The target is the catalytic N-terminal domain of a pyrroline-5-carboxylate reductase from Bacillales, an enzyme family that carries out the last step of proline synthesis.

Target sequence: MKIGILGAGKVGRTLGRKFEDVGYDVLYGTRSEREGTMSLQEVASNAQILLLTTPFAAAVDLIQSLRDLDDKIVIDVTNPIAKEFDAIERPEGKSGAEHLQELAPHVRIVKAFNQTGVENLENPNMSMMFIAGDEQESVRAVQDLASKIGFDAHTLRHLKLARELESLAWLWIHYATKERKHRNFAFYLKENSF

The binder is a minibinder of 86 residues, built from short helices.

Starting design: SIEALLEELDDADDEEIRELILQPILQWAFDAKKEGDSSLKELVEAITSNIKNPEIRKEALNFLMDNMDNEEFNKMLSKALKEVDS

A model of the two together, with the target as the first chain:
């Protein structure tokens, strides 16, 4: 099975490396030719699971322009950060993930990996990761990926819960950039025993 | 405003924080693309006027080139990049 990374920014490269480390074959797609990458369309055609790791605005363009996505799992890693850097946008009143799903009705959109900073993608250390989507088989596949790279991965039944996950990501970003002024933290789901 | 956002980018020492700020800047660029070439030109002028650090200015211009499929805009960005290097 091949995993395709759409975008070779820090998030995309980090997730790709984490998947390689646990034995997956990873393809990296970029708009411009770079050493070790191929075209975005070539990645889309040759991978079975794709990760959208570009900025949200670019992901909107890609999901509409790429061919060969039908019935593939596409993981939405993006956050639709508002133009004033003060909130999460709700494109057409929906989450970014729901918006992408409307633009690509035959793609299996799953929301994941958007909820923490890149340092925590590199070293998850059992920090929490929620996986949201409308199709249970796809959500389980992404949960398995998240668990294999070291997250405490939990599933959510409906893609509409991406609204909450994008807000959670914004809370992390706001806290890192406006309050703490550093990125050395992650959220954990602590379970109590009775 | 875009001017405040560009100043915030210019003031950010942490590359990972700059990467977060660049995301809404890209949204401003996509919105300007829908409005036309004059709005794109205004955005490039805002970037060159409001980012004083030349390395951060180059980072912003390259980020936009890497994430937009618009030949005319990329020509504007390339010209601005050459001016930073001169």
């Amino acid at each position: 099975m091949k995993i395709g990374i759409l975008g070779a920014g820090k998030v995309g490269r980090t997730l790709g490396r984490k998947f390689e480390d646990v034995g997956y074959d990873v393809l990296y797609g970029t708009r411009s030719e770079r050493e070790g990458t191929m075209s975005l369309q070539e990645v889309a055609s040759n991978a079975q699971i794709l990760l959208l790791t570009t900025p949200f605005a670019a992901a909107v363009d890609l999901i509409q322009s790429l061919r060969d996505l039908d019935d593939k799992i596409v993981i939405d890693v993006t956050n639709p950060i508002a133009k004033e850097f003060d909130a999460i946008e709700r494109p057409e009143g929906k989450s970014g993930a729901e918006h992408l799903q409307e633009l690509a009705p035959h793609v299996r959109i799953v929301k994941a990996f958007n909820q923490t900073g890149v340092e925590n993608l590199e070293n998850p250390n059992m920090s929490m990761m929620f996986i949201a989507g409308d199709e249970q088989e796809s959500v389980r596949a992404v949960q398995d990926l998240a668990s294999k790279i070291g997250f405490d991965a939990h599933t959510l039944r409906h893609l509409k819960l991406a609204r909450e996950l994008e807000s959670l990501a914004w809370l992390w970003i706001h806290y890192a950039t406006k309050e703490r002024k550093h990125r050395n933290f992650a959220f954990y789901l602590k379970e109590n025993s009775f | 405003s875009i001017e405040a956002l560009l100043e915030e980018l210019d003031d950010a020492d942490d590359e990972e924080i700059r990467e977060l700020i660049l995301q809404p800047i890209l949204q401003w660029a996509f919105d300007a693309k829908k409005e036309g070439d004059s709005s794109l030109k205004e955005l490039v002028e805002a970037i060159t006027s409001n980012i004083k650090n030349p390395e951060i200015r180059k980072e912003a211009l390259n980020f936009l080139m890497d994430n937009m499929d618009n030949e005319e805009f990329n020509k504007m960005l390339s010209k601005a990049l050459k001016e930073v290097d001169s």

All the structures and binding outcomes described here are computed; none has been measured.

In the model, the binder's helix 2 does most of the work. Its Leu20, Ile21 and Pro24 rest against target Phe85, and Trp28 lies on target Lys83, with its side chain hydrogen-bonded to that residue's backbone. Further along, Leu26 and Phe30 cover target Pro55, Ala57 and Ala58. Around this core sit charged pairs: binder Glu8 with target Lys178, Glu15 and Glu16 with target Lys10, and Asp31 with target Lys83. Helix 4 and the loop after it add Phe63 and Asn67 against target Pro55, Asp66 paired with target Arg34, and Asp69 paired with target Arg31. This site is rich in lysine and arginine, with a few greasy patches between them. Each design below changes the best one so far, called the baseline.

## Glu16 to Tyr, Asp31 to Trp

This design changes two acidic residues of helix 2 to aromatic ones, and it is predicted to bind worse than the baseline. Glu16 starts out in a salt bridge with target Lys10, though it also sits near target Glu119, a like charge. Tyr16 still lies against target Lys10 and Arg183 and adds target Val118, but it has no charge to offer. Asp31 starts out paired with target Lys83, and Trp31 only grazes that lysine. The likely reason is the loss of two negative charges facing lysines, though the design can't say which change matters more. The baseline stays as it was.

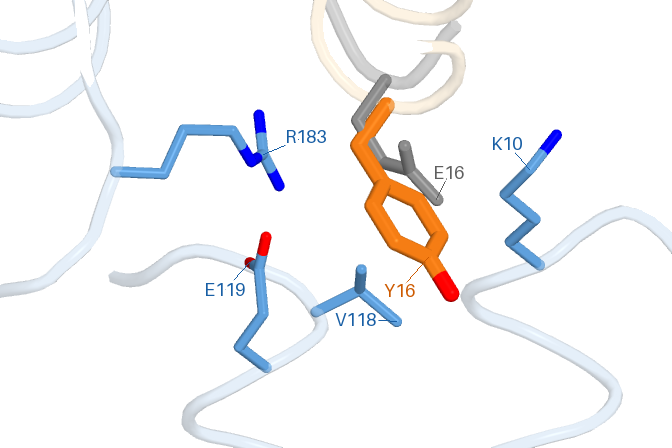
Close-up of binder Glu16 to Tyr near target Lys10, Val118, Glu119 and Arg183, with the old side chain gray, the new one orange and the target's residues blue. In every panel, a dashed line is a polar contact in that particular model; the text goes by what most predictions agree on, which may be fewer bonds.

## Glu19 to Ile, Pro24 to Leu

Both changes put a greasy side chain on helix 2, and together they are predicted to be deleterious. Glu19 has only a marginal contact with target Lys10, and Ile19 has no steady one. Pro24 touches target Ile81, Lys83 and Phe85; Leu24 keeps the last two and loses Ile81. Elsewhere, binder Gln27 gains a side-chain hydrogen bond to the backbone of target Ile81, but Leu5 and Glu8 come away from target Phe85, and Glu8 loses its salt bridge with target Lys178. The lost contacts on helix 1 probably outweigh the new hydrogen bond. The baseline is unchanged.

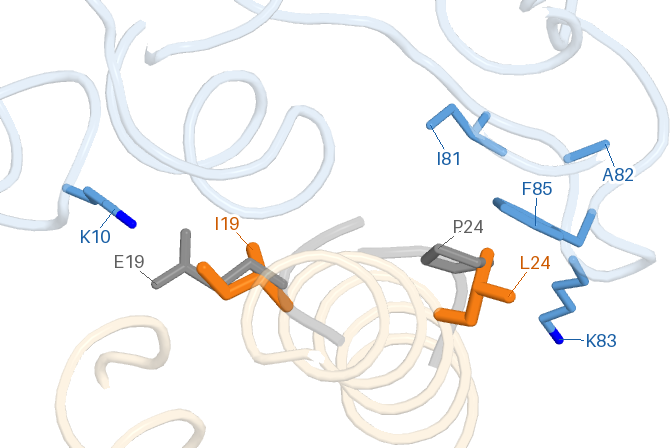
Close-up of binder Pro24 to Leu and Glu19 to Ile near target Lys10, Ile81, Ala82, Lys83 and Phe85.

## Pro24 to Ser

Here position 24 changes alone, from proline to serine, and the design comes out ahead in the prediction. Ser24 still rests against target Lys83 and Phe85. It gives up target Ile81, but its side chain forms a hydrogen bond to the backbone of target Ala82. Binder Glu8 loses its contact with target Phe85 and keeps its salt bridge with target Lys178. A small polar side chain probably suits this spot because it can bond to the target's backbone while staying close to the loop. Ser24 is carried forward in the new baseline.

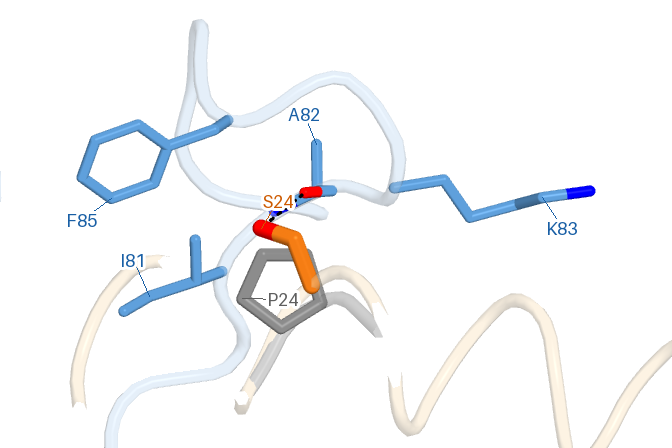
Close-up of binder Pro24 to Ser near target Ile81, Ala82, Lys83 and Phe85.

## Ser24 to Gln, Leu26 to Ile

This design lengthens the polar side chain at 24 and reshapes the greasy one at 26. It is predicted to bind far worse than the baseline. Gln24 still makes a side-chain hydrogen bond, now to the backbone of target Lys83, and still touches target Phe85. Ile26 keeps target Pro55 but loses Ala57. Gln27 gains side-chain hydrogen bonds to the backbones of target Ile81 and Lys83. Against that, Ser1 loses its backbone hydrogen bond to target Glu84, Glu8 its salt bridge with target Lys178, and Ile17 its contact with target Thr177. The bulkier Gln24 may fit less well beside the loop, so that new hydrogen bonds come at the cost of contacts elsewhere. The two changes aren't separated, and the baseline stands.

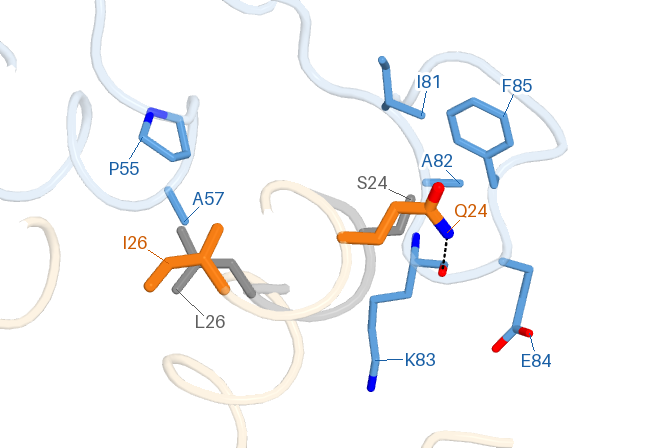
Close-up of binder Ser24 to Gln and Leu26 to Ile near target Pro55, Ala57, Ile81, Ala82, Lys83, Glu84 and Phe85.

## Trp28 to Asp, Phe30 to Leu

Two aromatic residues of helix 2 are replaced, one by an acid and one by a smaller greasy side chain, and the design is inferior by the score, by a large margin. Trp28 lies on target Lys83 and hydrogen-bonds to its backbone. Asp28 trades that bond for a salt bridge with the same lysine. Phe30 covers target Ala57, Ala58 and Asp61, while Leu30 has only a slight contact with Ala57. Binder Glu16 also switches its salt bridge from target Lys10 to Arg183. The new charge pairs evidently don't make up for what is lost, perhaps because Asp28 is much smaller than the broad tryptophan. The baseline is kept.

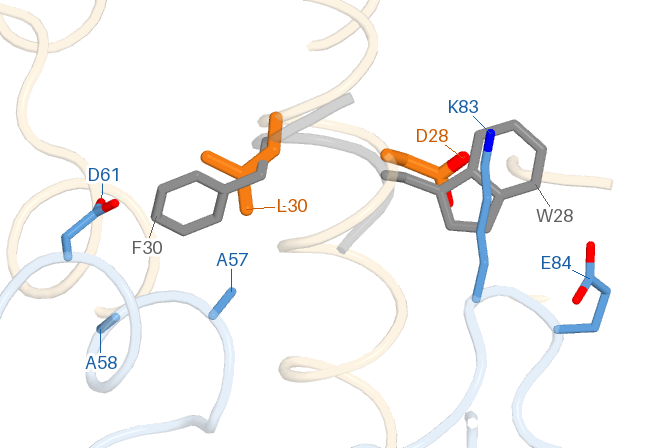
Close-up of binder Phe30 to Leu and Trp28 to Asp near target Ala57, Ala58, Asp61, Lys83 and Glu84.

## Glu16 to Lys, Ser24 to Gly

One change reverses a charge and the other removes a side chain; the pair is predicted to be strongly deleterious. Glu16 holds a salt bridge with target Lys10. Lys16 pairs with target Glu119 instead, but now sits near target Arg183, which carries the same charge. Gly24 can't form the side-chain hydrogen bond that Ser24 makes to the backbone of target Ala82, and it hardly meets target Lys83. Binder Asp31 also loses its packing against Lys83, though not its salt bridge. Both changes plausibly hurt, one through repulsion and the other through a lost polar contact. The baseline doesn't move.

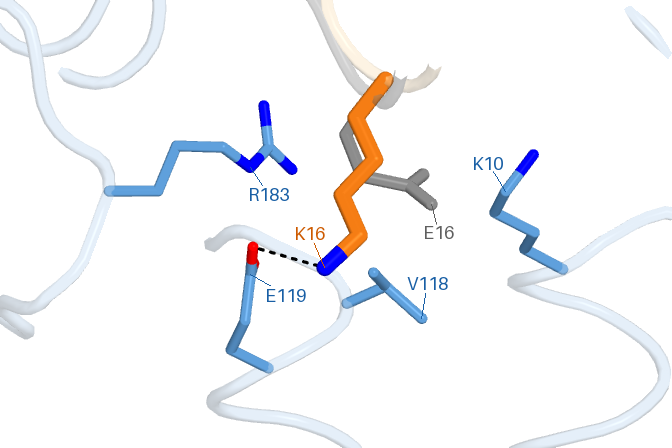
Close-up of binder Glu16 to Lys near target Lys10, Val118, Glu119 and Arg183.

## Leu20 to Tyr, Leu26 to Val

This design enlarges one greasy position of helix 2 and trims another, and it is predicted to bind better than the baseline. Leu20 sits against target Phe85 and Ile173; Tyr20 keeps both and reaches target Trp172 as well. Val26 holds on to target Pro55 but gives up Ala57. The added aromatic contact with Trp172 is a reasonable explanation, although the design doesn't show how much each change contributes. Tyr20 and Val26 both join the baseline.

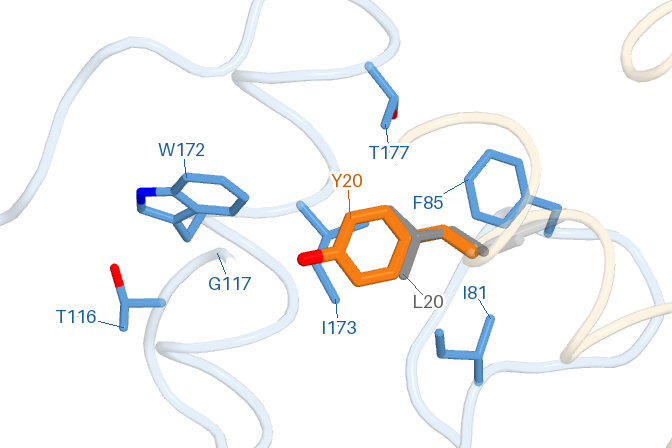
Close-up of binder Leu20 to Tyr near target Ile81, Phe85, Thr116, Gly117, Trp172, Ile173 and Thr177.

## Leu5 to Phe, Glu8 to His, Glu15 to His

Three changes at the edge of the site come together here, and the design comes out behind in the prediction. Leu5 rests on target Phe85, whereas Phe5 makes only light contact with target Lys83. Glu8 and Glu15 are paired with target Lys178 and Lys10; the histidines that replace them form neither salt bridge. Binder Asp14 and Glu16 lose their salt bridges too, with target Arg183 and Lys10. Histidine is largely uncharged near neutral pH, so weaker charge pairing with the basic target is the likely cause. The baseline remains.

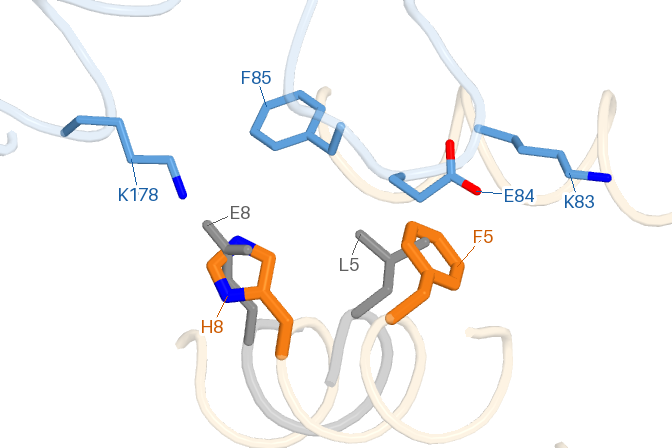
Close-up of binder Leu5 to Phe and Glu8 to His near target Lys83, Glu84, Phe85 and Lys178.

## Glu8 to Asp, Asn67 to Asp, Met68 to His

This design shortens one acid, adds another and puts a histidine in the loop after helix 4. It is predicted to bind far worse. Glu8 touches target Phe85 and pairs with target Lys178, while the shorter Asp8 scarcely reaches the lysine. Asp67 still rests on target Pro55 as Asn67 does, and His68, like Met68, makes only a fringe contact with target Arg31. The lost salt bridge at position 8 may contribute, but the contacts don't account for so large a drop. The baseline carries on.

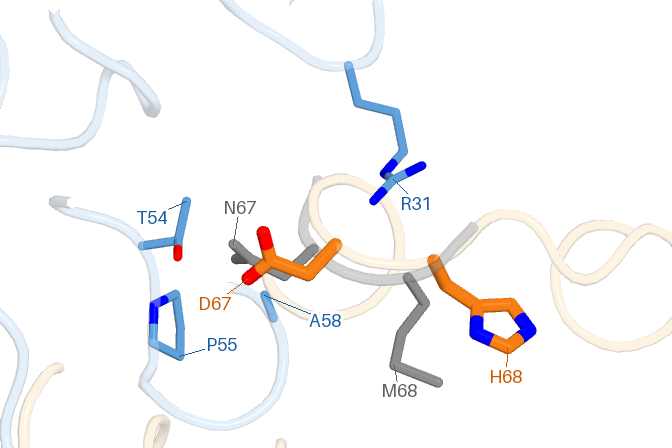
Close-up of binder Asn67 to Asp and Met68 to His near target Arg31, Thr54, Pro55 and Ala58.

## Asn67 to Met

Position 67 now changes alone, from asparagine to methionine, and the result is predicted to be worse. Met67 keeps the contact with target Pro55 and even gains a hydrogen bond from its own backbone to target Arg31. Nothing in the contacts explains the loss. What the design does show is that this change alone is unfavorable in the prediction, so Asn67 stays in the baseline.

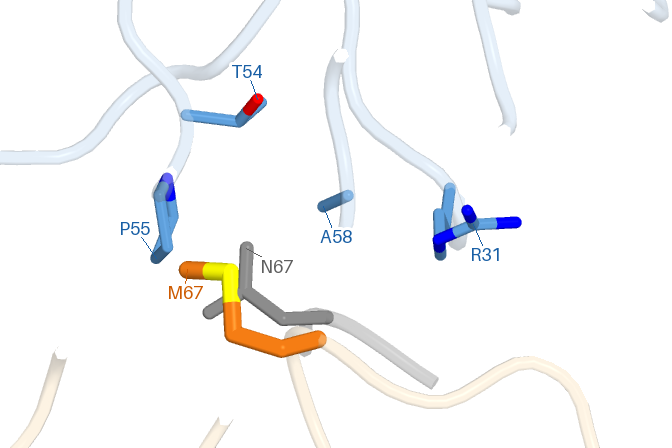
Close-up of binder Asn67 to Met near target Arg31, Thr54, Pro55 and Ala58.

## Ser39 to Ala

Ser39 lies on helix 3, and changing it to alanine is predicted to be neutral. Neither side chain has a steady contact with the target, which fits a position that plays no direct part in the interface. The baseline keeps its serine.

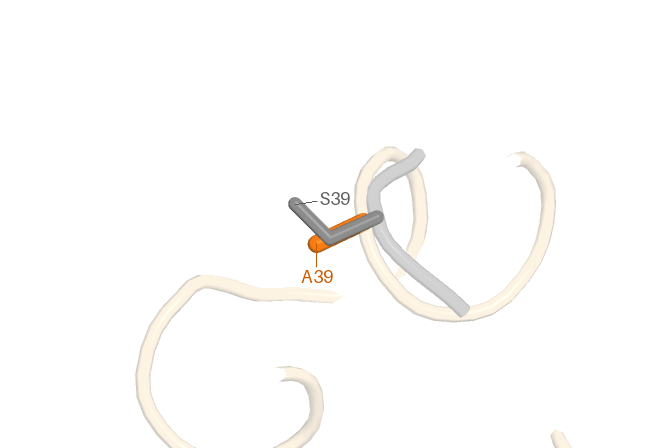
Close-up of binder Ser39 to Ala, where no target residue is close enough to be drawn.

## Glu16 to Gly, Met68 to Val, Asn74 to Asp

This design removes an acid from helix 2, swaps one greasy loop residue for another and adds an acid on helix 5. It is superior by the score. Gly16 gives up the salt bridge with target Lys10 and only skims target Arg183, yet neighboring Glu15 now lies against Lys10 while keeping its own salt bridge there. Val68 stays at the fringe of target Arg31, as Met68 was. Asn74 has no steady contact, but Asp74 forms a salt bridge with Arg31. Binder Lys33 also pairs with target Asp61. The new acid facing an arginine is a plausible source of the gain, but the three changes aren't tested apart. All of them enter the baseline.

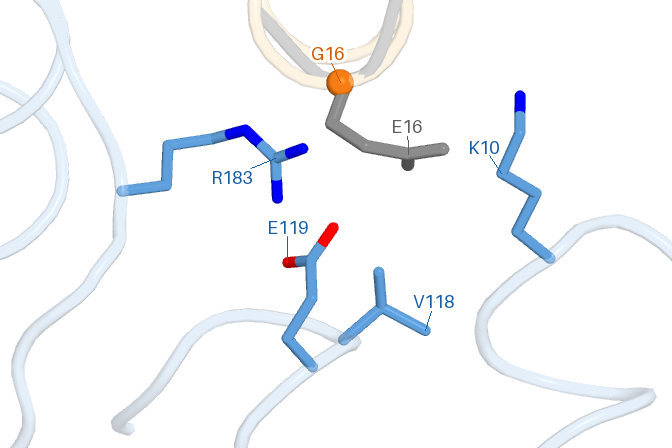
Close-up of binder Glu16 to Gly near target Lys10, Val118, Glu119 and Arg183.

## Ile21 to Val, Phe30 to Tyr

Both changes are conservative, and the design is predicted to bind about as well as the baseline. Val21 still rests on target Phe85, and Tyr30 covers the same target residues as Phe30: Ala57, Ala58 and Asp61. With size and character so little altered, an even result is unsurprising. The baseline is left alone.

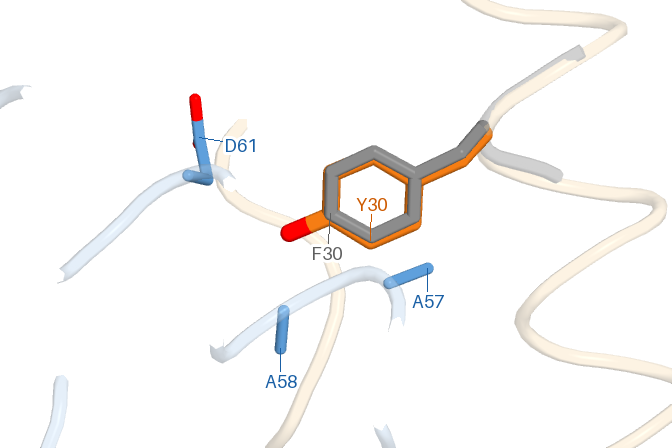
Close-up of binder Phe30 to Tyr near target Ala57, Ala58 and Asp61.

## Asp14 to Gly, Gln23 to Asn

This design drops a loop acid and shortens a polar side chain on helix 2, with no real difference predicted. Asp14 pairs with target Arg183, and Gly14 can't, but neighboring Asp13 takes over that salt bridge. Asn23 keeps target Pro55 and loses Ile81. Glu15 shifts its salt bridge from target Lys10 to Arg13, Tyr20 loses target Trp172, and Lys33 loses target Asp61. The replacement charge pairs may offset the losses. The baseline isn't replaced.

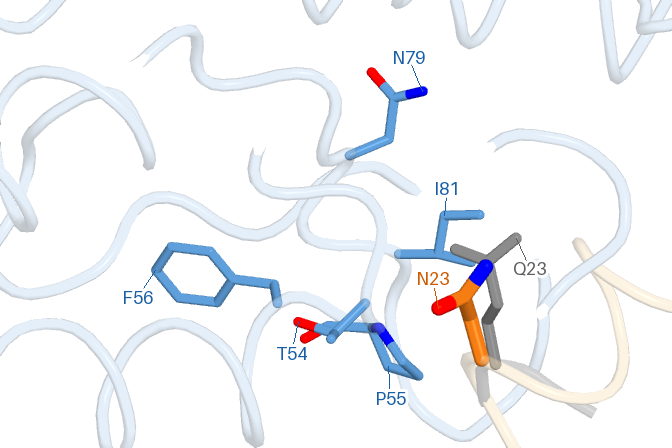
Close-up of binder Gln23 to Asn near target Thr54, Pro55, Phe56, Asn79 and Ile81.

## Glu8 to Asp, Gln23 to Ala, Phe30 to Leu

Three side chains are shortened at once, and the design is predicted to bind worse. Asp8 loses the salt bridge that Glu8 makes with target Lys178 and has no steady contact left. Ala23 keeps target Pro55 but not Ile81, and Leu30 keeps Ala57 but not Ala58 or Asp61. Binder Lys33 also loses its salt bridge with target Asp61. The shorter reach of Asp8 probably contributes, though the changes aren't separated. The baseline holds.

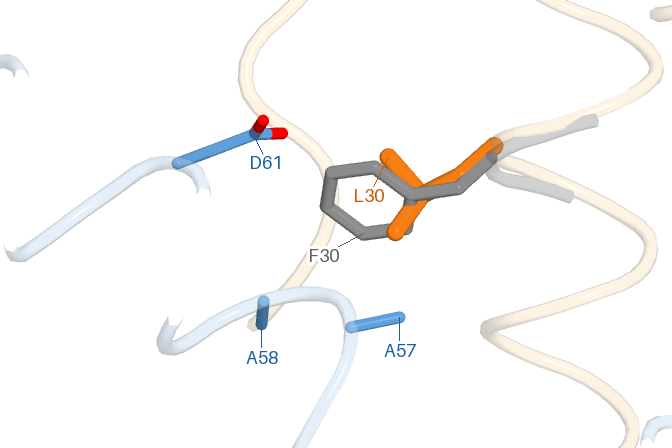
Close-up of binder Phe30 to Leu near target Ala57, Ala58 and Asp61.

## Phe30 to Ala

Phe30 changes alone to alanine, and the prediction puts the design level with the baseline. Phe30 covers target Ala57, Ala58 and Asp61, while Ala30 meets only Ala57, and lightly. Such a large loss of contact without a predicted cost suggests that the ring adds little to binding here. Phe30 nevertheless stays, since the change brings no gain.

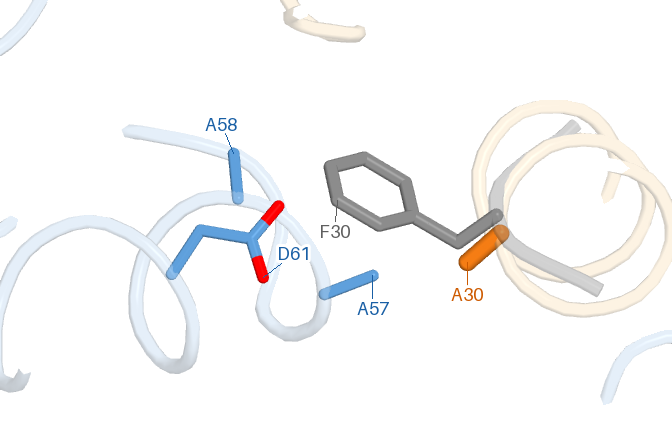
Close-up of binder Phe30 to Ala near target Ala57, Ala58 and Asp61.

## Glu8 to Phe, Ile17 to Val, Tyr20 to Gln

This design changes one residue on helix 1 and two on helix 2, and it is predicted to be neutral overall. Phe8 loses the salt bridge with target Lys178 but rests against both that lysine and target Phe85. Val17 has a weaker hold on target Thr177 and Arg183 than Ile17. Gln20 loses target Trp172, keeps Phe85 and Ile173, and gains a side-chain hydrogen bond to Arg183. Gains and losses may balance, but the combination hides what each change does. The baseline is retained.

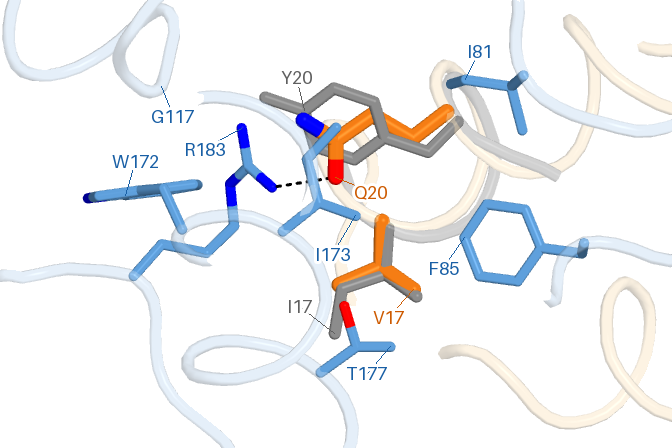
Close-up of binder Tyr20 to Gln and Ile17 to Val near target Ile81, Phe85, Gly117, Trp172, Ile173, Thr177 and Arg183.

## The best design

The overall best is the baseline that carries Gly16, Tyr20, Ser24, Val26, Val68 and Asp74. It is predicted to bind far better than the starting design.

Final design: SIEALLEELDDADDEGIREYILQSIVQWAFDAKKEGDSSLKELVEAITSNIKNPEIRKEALNFLMDNVDNEEFDKMLSKALKEVDS

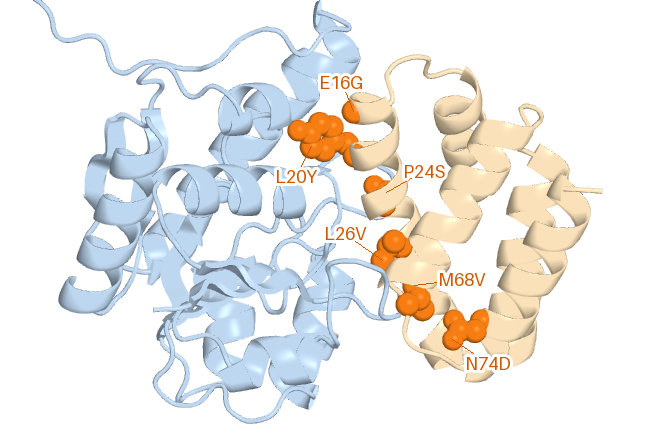
The whole final complex, with the target pale blue, the binder pale orange and the side chains that differ from the start shown as orange spheres.

## What this target wants from a binder

The predictions favor a binder whose helix 2 lies along the loop of target Ala82, Lys83 and Phe85. The clearest lesson is at position 24, where a small polar side chain does best: serine beats proline when changed alone, while leucine, glutamine and glycine all appear in designs that fall behind, each with a second change. At position 28 they favor keeping tryptophan on target Lys83, since the one design with aspartate there is much worse, although Phe30 changes with it. Tyrosine at position 20, near target Phe85, Trp172 and Ile173, arrives in an improved design, but glutamine is tolerated in a mixed one, so that preference is tentative.

Around this core, the target's lysines and arginines call for acids. Glu8 suits target Lys178: aspartate and histidine appear there only in weaker designs, though phenylalanine appears in a neutral one. Asp74 facing target Arg31 is promising but not isolated. Position 16 shows that an acid near a lysine isn't always needed, since glycine there is part of an improved design, while lysine, near target Arg183, is part of a much weaker one.

Asn67 is best left alone, for reasons the contacts don't reveal. Position 30 tolerates tyrosine and even alanine, and position 39 lies outside the interface, so both leave room for other needs. What the predictions advise against is adding positive charge beside the target's basic residues, shortening the acids that reach them, and crowding the loop at position 24.